The target here is the IrrE N-terminal-like domain-containing protein from Polaromonas naphthalenivorans.

Target sequence: MPLTRRQPGSGPELSRRIAMSTQQVFNFLALAGLPVCWVDGASGFVPGVRILNGVLAIDPRKALASDVLHEAGHLCVVPGRFRHLMGEDVDAGVQAMLAQCRHLDPDDPLMVQVMQSGECEATAWSWAAGMHLGLDPQIIIENASFEGTGAQLRLALKMGHHFGVHGPTSGPVFPHLRRWLQTH

Starting nanobody, numbered sequentially along the chain: QVQLVESGGGLVQAGGSLRLSCAVSGRTVSSYTMGWFRQAPGKEREFVAGIRPNSIRTYVADSAKGRFTISRDNAKNSVYLQMDSLKPEDTALYYCAANESSDELKGGDPESYDYWGQGTQVTVSS

Predicted complex (target, then binder):
């Protein structure tokens, strides 16, 4: 008697599960000590992910691994002492951190880290973290991301550049991840 | 006073492409979270794509991934939606929306946006 095998996980049941890649990213961040939590209905600029006072809130049903990684990048590239200043307006967060550093020499390591906490650095961090976790490169940086330049960014980052088409980043991809791991 | 004016809609065959434009008057476009939404007859408004203030970080809804791209041109104070591989189910009135950045913003939620254009009709024939 032949049994028709149904594809598991089709339809609504699959859409209710936390994607395995999103769960993997969450566990990595939590283990590394980044303040992360599951919050039903969390949403910020992107559906399913919200930064509030340096904490990353993640909706288990809506969040994509790529969005979680990128928003985590903004939290991981800044000095831990200033992380609480970061919210959904990431530019305002970095400006608040710079205000805390205005008396420092431009080459002070703290000043340098704050000045290197922009979009390019967050992107490089998210790429390095996603590759470390073994994620599909298109899950880490989707083609439509970054005004449609996602494929170009993946190529540039694979070749050791942070932001090829949109300008060079200030450092290689793995030192951002290494620095973050060393301070947590 | 901020005004948003969409253009570029029209009739197109399935598999075709359109480029929507949203001209922003008043303040600089880079200071806003910008979003594209769409509404088909009898349906609720649906988030399509968004772009973060002062950033190239963009987000595209699952229904449009791989087909639609949002971009911003600060020199023309405009936002664009490039729509490729169009399908009949993409037929809708497309709206440009804007909001000032804040920690309370939900980018995919129409209630988060204070400024709206009048919309431009996109019709995709089979």
């Amino acid at each position: 008697m032949p049994l028709t095998r149904r594809q598991p996980g089709s339809g609504p049941e699959l859409s209710r599960r936390i994607a395995m890649s999103t769960q993997q990213v969450f566990n990595f961040l939590a283990l590394a000590g980044l303040p992360v939590c599951w919050v039903d209905g969390a949403s910020g600029f992107v559906p399913g992910v919200r930064i509030l006072n340096g904490v990353l809130a993640i909706d288990p049903r809506k969040a994509l691994a790529s969005d979680v990684l990128h928003e985590a990048g903004h939290l991981c590239v800044v000095p831990g002492r200033f992380r609480h200043l970061m919210g959904e307006d990431v530019d305002a967060g970095v400006q608040a951190m710079l205000a805390q550093c205005r008396h420092l020499d431009p080459d002070d390591p703290l000043m340098v880290q704050v000045m290197q906490s922009g979009e390019c650095e967050a992107t490089a961090w998210s790429w390095a973290a996603g590759m470390h976790l073994g994620l599909d490169p298109q899950i880490i940086i989707e083609n439509a991301s970054f005004e449609g330049t996602g494929a170009q960014l993946r190529l540039a980052l694979k070749m050791g550049h942070h932001f090829g088409v949109h300008g060079p980043t200030s450092g290689p991809v793995f030192p951002h991840l290494r620095r973050w791991l060393q301070t947590h | 006073q901020v005004q948003l004016v969409e253009s570029g809609g029209g009739l197109v065959q399935a598999g075709g492409s359109l480029r929507l434009s949203c001209a922003v008057s008043g303040r600089t476009v880079s200071s806003y979270t910008m979003g594209w939404f769409r509404q088909a007859p009898g349906k609720e408004r649906e988030f399509v794509a968004g772009i973060r203030p002062n950033s190239i970080r963009t987000y595209v809804a699952d229904s449009a991934k791989g087909r639609f791209t949002i971009s911003r041109d600060n020199a023309k104070n405009s936002v664009y939606l490039q729509m490729d591989s169009l399908k009949p189910e993409d037929t809708a009135l497309y709206y440009c929306a804007a909001n000032e950045s804040s920690d309370e913003l939900k980018g995919g939620d129409p209630e988060s946006y204070d400024y709206w254009g009048q919309g431009t009709q996109v019709t995709v024939s089979s």

Every structure, contact and change in binding discussed below came from computer modelling; nothing was measured at the bench.

The first variant changed L to Y at position 105, in CDR3. It was predicted to boost binding, and Y105 was carried forward into the new baseline. L105 had made only light contact with the target's G44, F45 and R50. Y105 lay firmly against G44 and F45, and its backbone hydrogen-bonded to R50. Nearby, the binder's D103 lost its side-chain hydrogen bonds to the backbone of the target's E88 and D89, so the gain came at some cost. A likely reason for the net benefit is that a large aromatic ring covers F45 better than leucine does.

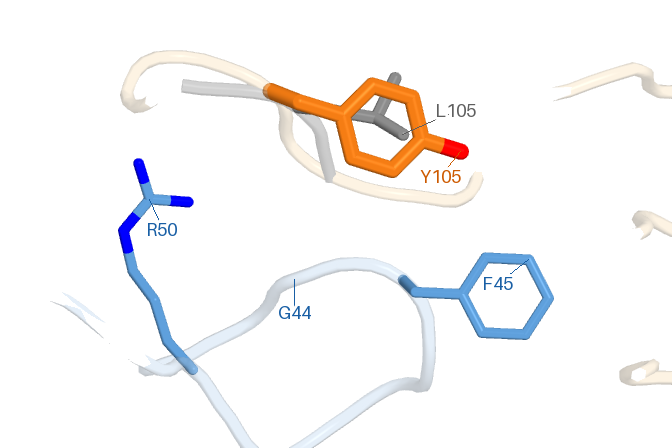
Close-up of L to Y at position 105, with the old side chain in gray, the new one in orange and the target's G44, F45 and R50 in blue. Each close-up shows one of several predicted models, with close polar atoms joined by dashes; the text counts only contacts that most of the models share.

Next came D to Y at position 103, also in CDR3. This variant was predicted to be severely harmful, and the baseline stayed as it was. D103 had held the target's R50 through a backbone hydrogen bond, while the model could not place Y103 reliably. The substitution removed a negative charge close to a positive residue and added bulk, which may be why it fared so badly.

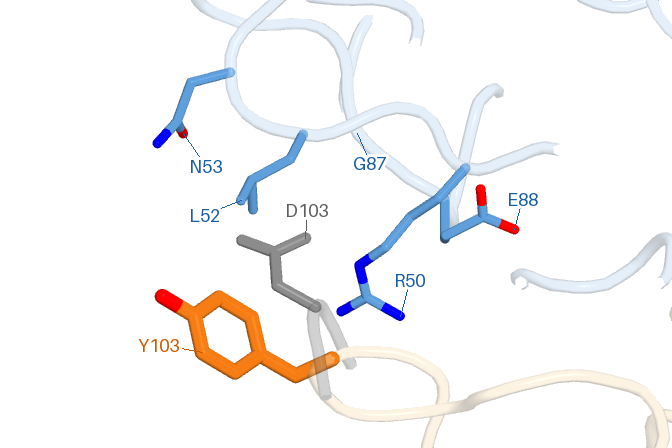
Close-up of D to Y at position 103, with the target's R50, L52, N53, G87 and E88.

The following variant took the newly gained Y105 to A. It was expected to reduce affinity by a wide margin and was dropped. Y105 had covered G44 and F45 and hydrogen-bonded to R50 through its backbone; A105 had no dependable modelled position. Alanine has no ring to lay against F45, and that loss is the probable cause.

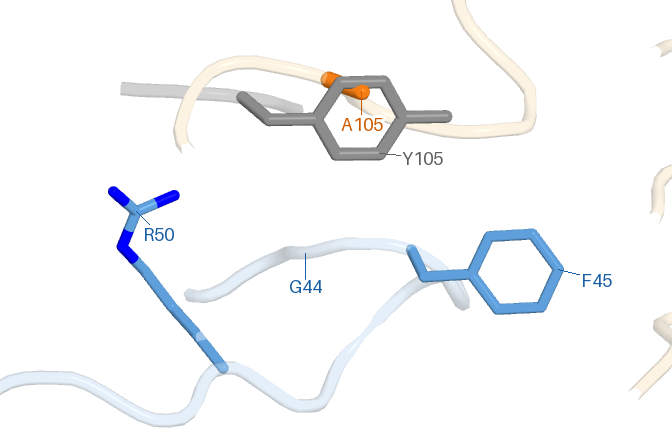
Close-up of Y to A at position 105, with the target's G44, F45 and R50.

In CDR2, I was changed to Y at position 51. The variant scored below the baseline in the predictions, by a clear but not extreme margin, and was not kept. I51 had rested against the target's E147, whereas Y51 made only slight contact with F45. Elsewhere the binder's Y59 gained a hydrogen bond to E71 and K65 gained contacts with L64 and E142, but R52 lost V90, N54 lost D91 and I56 lost E147. Perhaps the larger ring was simply too big for the space isoleucine had filled.

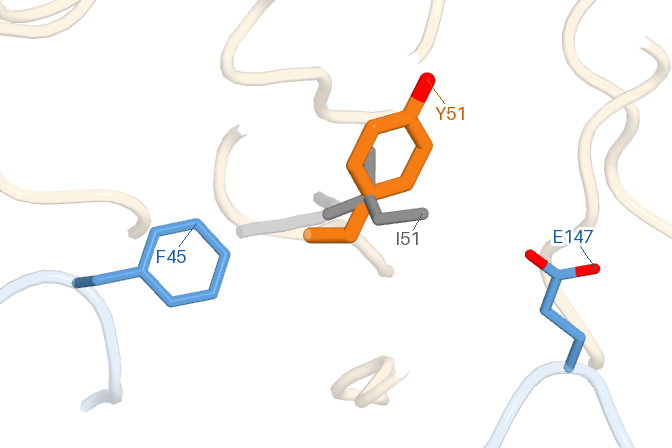
Close-up of I to Y at position 51, with the target's F45 and E147.

Two substitutions were then made together: S to A at position 55 in CDR2, and G to Y at position 107 in CDR3. The pair was predicted to diminish binding drastically, so neither was carried forward. S55 had hydrogen-bonded to the target's E119, and G107 had shared a backbone-to-backbone hydrogen bond with G44. Neither replacement could be placed with confidence. Alanine cannot make a side-chain hydrogen bond and tyrosine adds much bulk, so either change could have done the damage; the variant does not separate them.

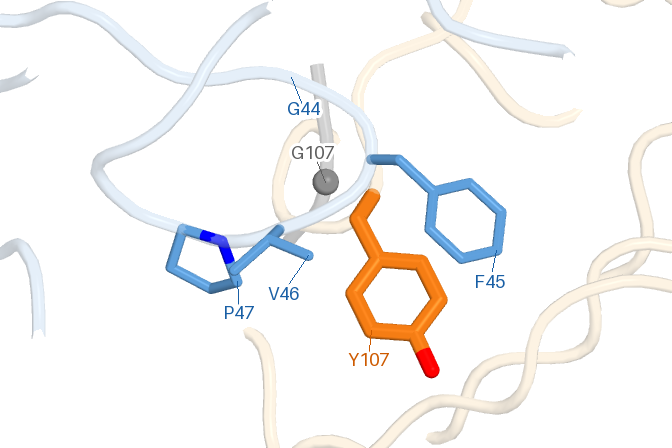
Close-up of G to Y at position 107, with the target's G44, F45, V46 and P47.

Another pair combined D to Y at position 103 with G to L at position 107, both in CDR3. It too was predicted to be very harmful, and the baseline was unchanged. The backbone hydrogen bonds from D103 to R50 and from G107 to G44 were no longer reliably modelled. Since D to Y at 103 had already been predicted to do great harm by itself, this result says little about leucine at 107.

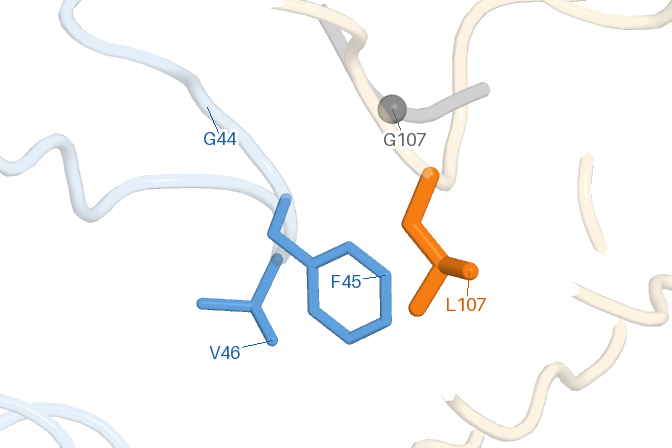
Close-up of G to L at position 107, with the target's G44, F45 and V46.

Position 107 changed again, this time from G to D, along with N to D at position 54 in CDR2. Binding was predicted to drop heavily, and both substitutions were discarded. N54 had hydrogen-bonded to the target's D91 and lain against it; G107 had kept its backbone pairing with G44. Both aspartates lacked a trustworthy position. An acid at 54 would face another acid, D91, and repulsion there is a plausible contributor, though the share owed to D107 is unknown.

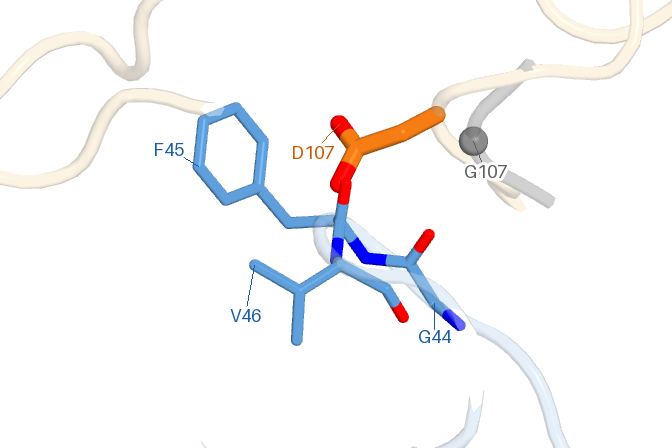
Close-up of G to D at position 107, laid onto the earlier design's modelled position, with the target's G44, F45 and V46.

Y to F at position 105 then tested the CDR3 tyrosine more gently. The variant was expected to reduce affinity, plainly but less than alanine had, and Y105 stayed. F105 still lay against F45, but the contact with G44 and the backbone hydrogen bond to R50 were gone. The two side chains differ only by a hydroxyl, so that polar group seems to matter, although the listed contacts do not show how.

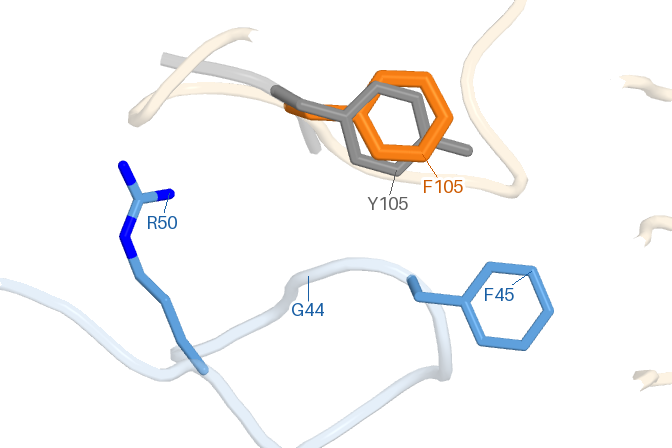
Close-up of Y to F at position 105, with the target's G44, F45 and R50.

The next variant joined R to Y at position 57 in CDR2 with K to Y at position 106 in CDR3. It scored far below the baseline in the predictions and was rejected. R57 had formed salt bridges with the target's D67 and E71 while resting on F45, H70 and F146. K106 had touched S43, G44 and R50 only lightly. Neither tyrosine was modelled with confidence. Losing the positive charge at 57 is the likelier problem, because tyrosine cannot form those salt bridges, but the two changes were never separated.

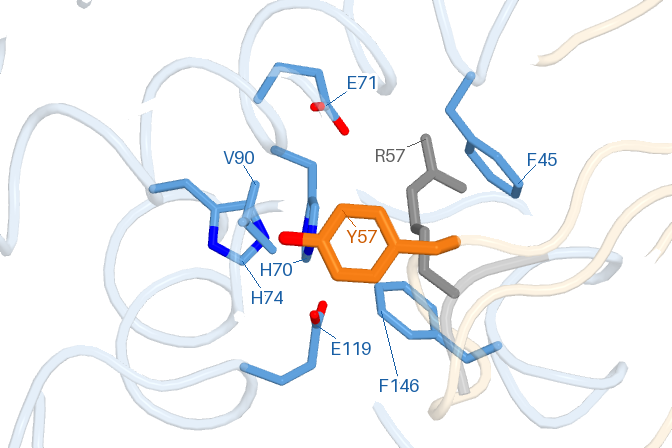
Close-up of R to Y at position 57, laid onto the earlier design's modelled position, with the target's F45, H70, E71, H74, V90, E119 and F146.

R to K at position 52, in CDR2, kept the charge but changed its shape. Even so, it was predicted to diminish binding greatly, and R52 was retained. That arginine had bridged the target's E71 and E88, hydrogen-bonded to the backbone of E88 and lain along F45 and V90. K52 found no well-defined place. Arginine's broader head group can serve several partners at once, which may be why lysine fell short.

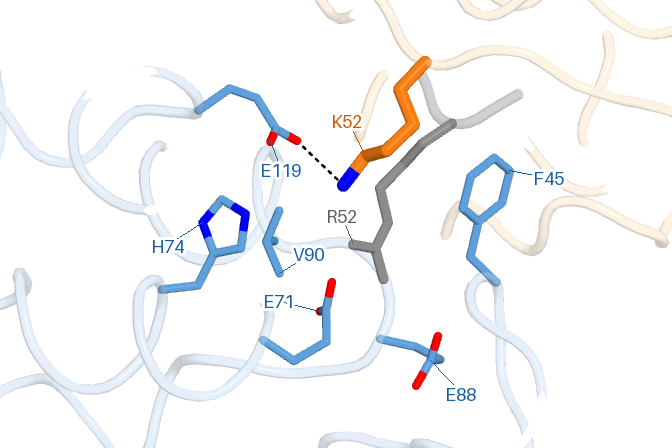
Close-up of R to K at position 52, with the target's F45, E71, H74, E88, V90 and E119.

Two CDR3 substitutions followed as a pair: N to A at position 99 and K to R at position 106. Together they were predicted to be helpful, and both entered the new baseline. Position 99 had no steady contact with the target before or after. R106, by contrast, gained a side-chain hydrogen bond to the backbone of G41 and lay against S43, where K106 had made only loose contact. Its positive charge also sat near the target's R50, an apparent drawback. The new contacts point to R106 as the source of the gain, but A99 was not tested apart from it.

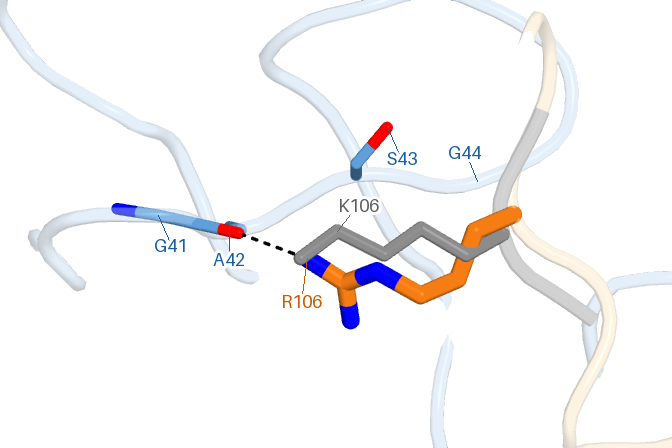
Close-up of K to R at position 106, with the target's G41, A42, S43 and G44.

Back in CDR2, S to G at position 55 was combined with T to S at position 58. The variant was expected to reduce affinity severely, and the baseline held. S55 lost its hydrogen bond to E119. S58 kept the side-chain hydrogen bonds to the backbone of A144 and F146 and added one to E147, but gave up threonine's packing against E147. R52, N54 and Y59 also lost contacts, with V90, D91 and F45 respectively. Glycine has no side chain to replace serine's hydrogen bond, a probable part of the loss, yet the pair cannot be divided.

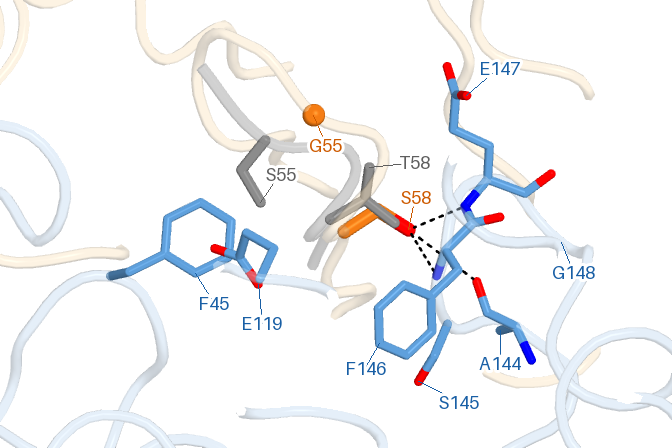
Close-up of T to S at position 58 and S to G at position 55, with the target's F45, E119, A144, S145, F146, E147 and G148.

D to S at position 103 was a milder change to that CDR3 site. It was predicted to be harmful, though not severely, and D103 remained. The backbone hydrogen bond to R50 survived, so the contacts alone do not account for the decline. Serine is small and polar but uncharged; the missing negative charge near R50 is a reasonable suspect.

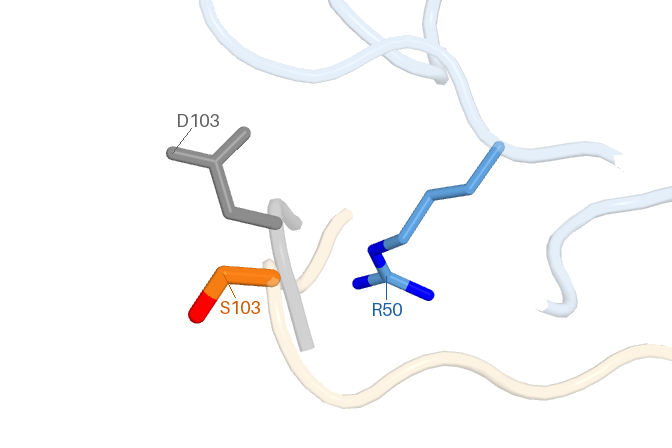
Close-up of D to S at position 103, with the target's R50.

D to Y at position 103 was then repeated against the baseline that now carried A99 and R106. Again it scored far below in the predictions and was set aside. This time Y103 was placed clearly: its backbone kept the hydrogen bond to R50, and the ring reached L52. That added contact evidently did not compensate. As with serine, the charge was lost, and here bulk was added as well, in keeping with the larger drop.

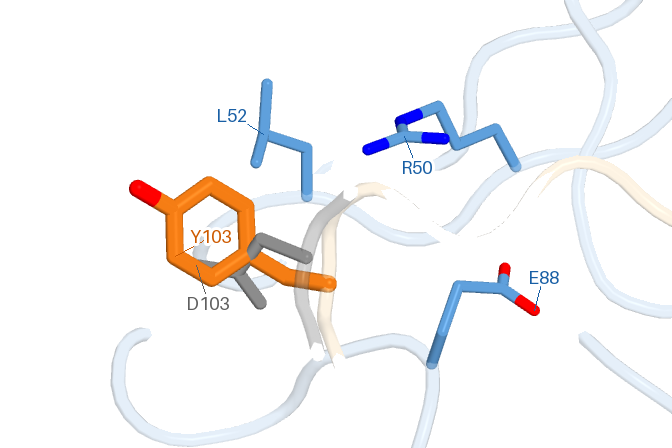
Close-up of D to Y at position 103, with the target's R50, L52 and E88.

At position 50 in CDR2, G was changed to D. The variant was predicted to be strongly harmful, and G50 stayed. The glycine had only grazed the target's F45, and D50 had no dependable position, so the contacts offer little explanation. Any side chain is an addition where glycine had none, and the site may not tolerate it.

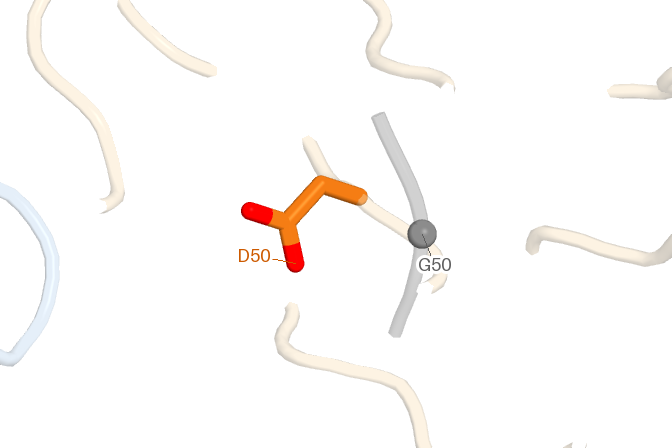
Close-up of G to D at position 50, with no target residue close enough to be drawn.

Position 50 was changed once more, from G to R, together with I to E at position 56 in CDR2. Binding was predicted to fall steeply, and neither was kept. I56 had nestled against the target's F146 and E147 and shared a backbone-to-backbone hydrogen bond with E147. Neither new residue was reliably placed. Glutamate would bring a negative charge towards E147 and give up a greasy contact with F146, a sensible reason for trouble, but R50 on the binder may have hurt too.

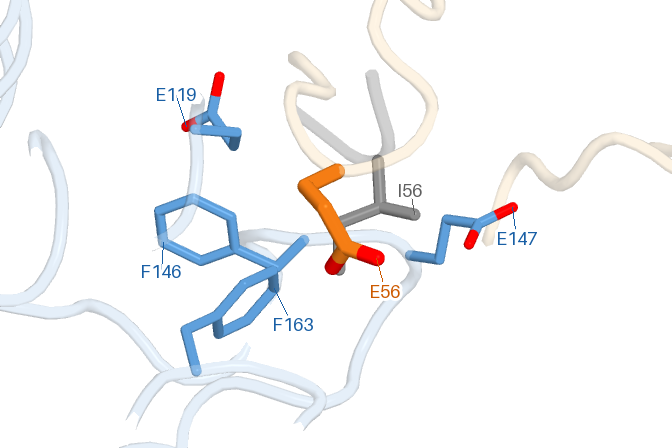
Close-up of I to E at position 56, laid onto the earlier design's modelled position, with the target's E119, F146, E147 and F163.

R to F at position 52 replaced the CDR2 arginine with an aromatic ring. It was expected to reduce affinity very substantially, and R52 was kept. The arginine had lain against F45 and V90 while forming salt bridges with E71 and E88; F52 was not confidently modelled. Phenylalanine could in principle cover greasy neighbors, but it cannot answer two acids, which probably explains the fall.

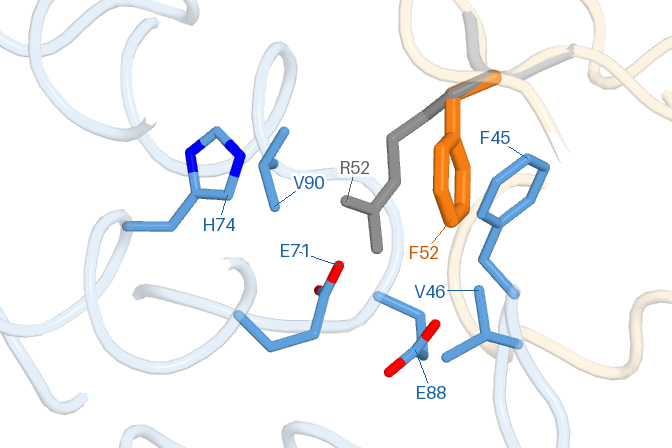
Close-up of R to F at position 52, laid onto the earlier design's modelled position, with the target's F45, V46, E71, H74, E88 and V90.

G to N at position 107 returned to the CDR3 site beside G44. This variant scored above the baseline in the predictions, and N107 was carried forward. The backbone pairing with G44 was preserved, and a backbone hydrogen bond to S43 joined it. The asparagine side chain also hydrogen-bonded to the backbone of F45 and lay against F45, V46 and P47. A modest, polar, uncharged side chain appears to suit this stretch, adding contacts that glycine could not.

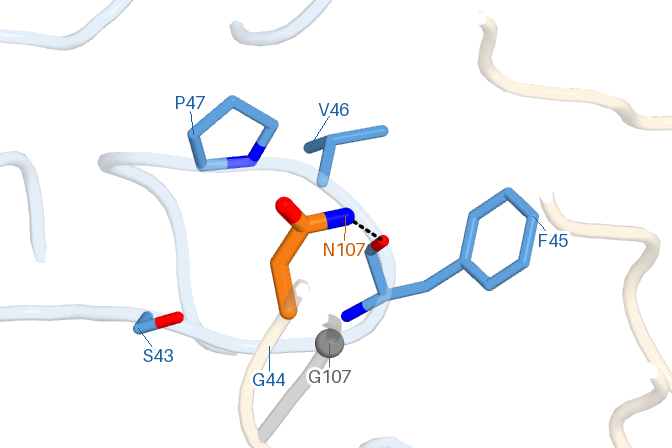
Close-up of G to N at position 107, with the target's S43, G44, F45, V46 and P47.

That variant was the best design overall, carrying Y105, A99, R106 and N107. It was predicted to bind far better than the starting nanobody, though its modelled interface was only moderately confident.

Best design: QVQLVESGGGLVQAGGSLRLSCAVSGRTVSSYTMGWFRQAPGKEREFVAGIRPNSIRTYVADSAKGRFTISRDNAKNSVYLQMDSLKPEDTALYYCAAAESSDEYRNGDPESYDYWGQGTQVTVSS

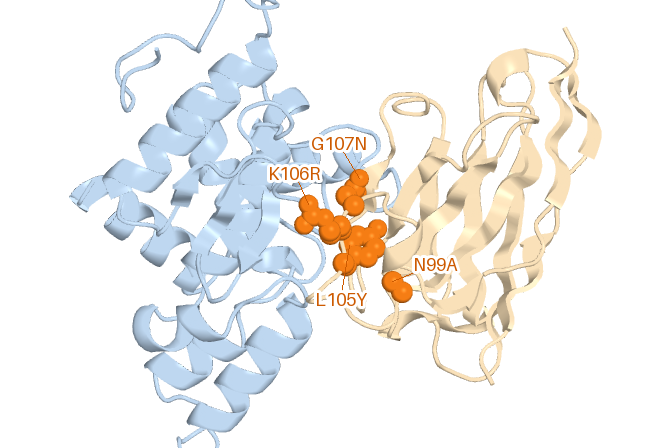
The whole final complex, with the target in pale blue, the binder in pale orange and the side chains that differ from the start shown as orange spheres.

Taken together, the predictions favored a binder that answers this target's acids with arginine and covers F45 with an aromatic ring. At position 52, arginine itself was favored: neither lysine's charge nor phenylalanine's ring was enough. Arginine at 57 met D67 in the model, and losing it coincided with a large drop, though K106 had changed too. At 105, tyrosine was favored over leucine, phenylalanine and alanine. At 103, aspartate near R50 was favored over serine, and tyrosine was worse still.

Position 107 favored asparagine over glycine; tyrosine, leucine and aspartate there appeared only in poor pairs, so their own effects remain open. Arginine at 106 looked useful, with the caveat that A99 arrived alongside it. In CDR2, the predictions favored keeping a compact greasy residue at 51 and glycine at 50. Retaining S55, T58, N54 and I56 was the cautious choice, since they were changed only in pairs. The things to avoid were extra acids facing D91 or E147, bulk at 50 or 103, and giving up arginine's salt bridges for greasy contact alone.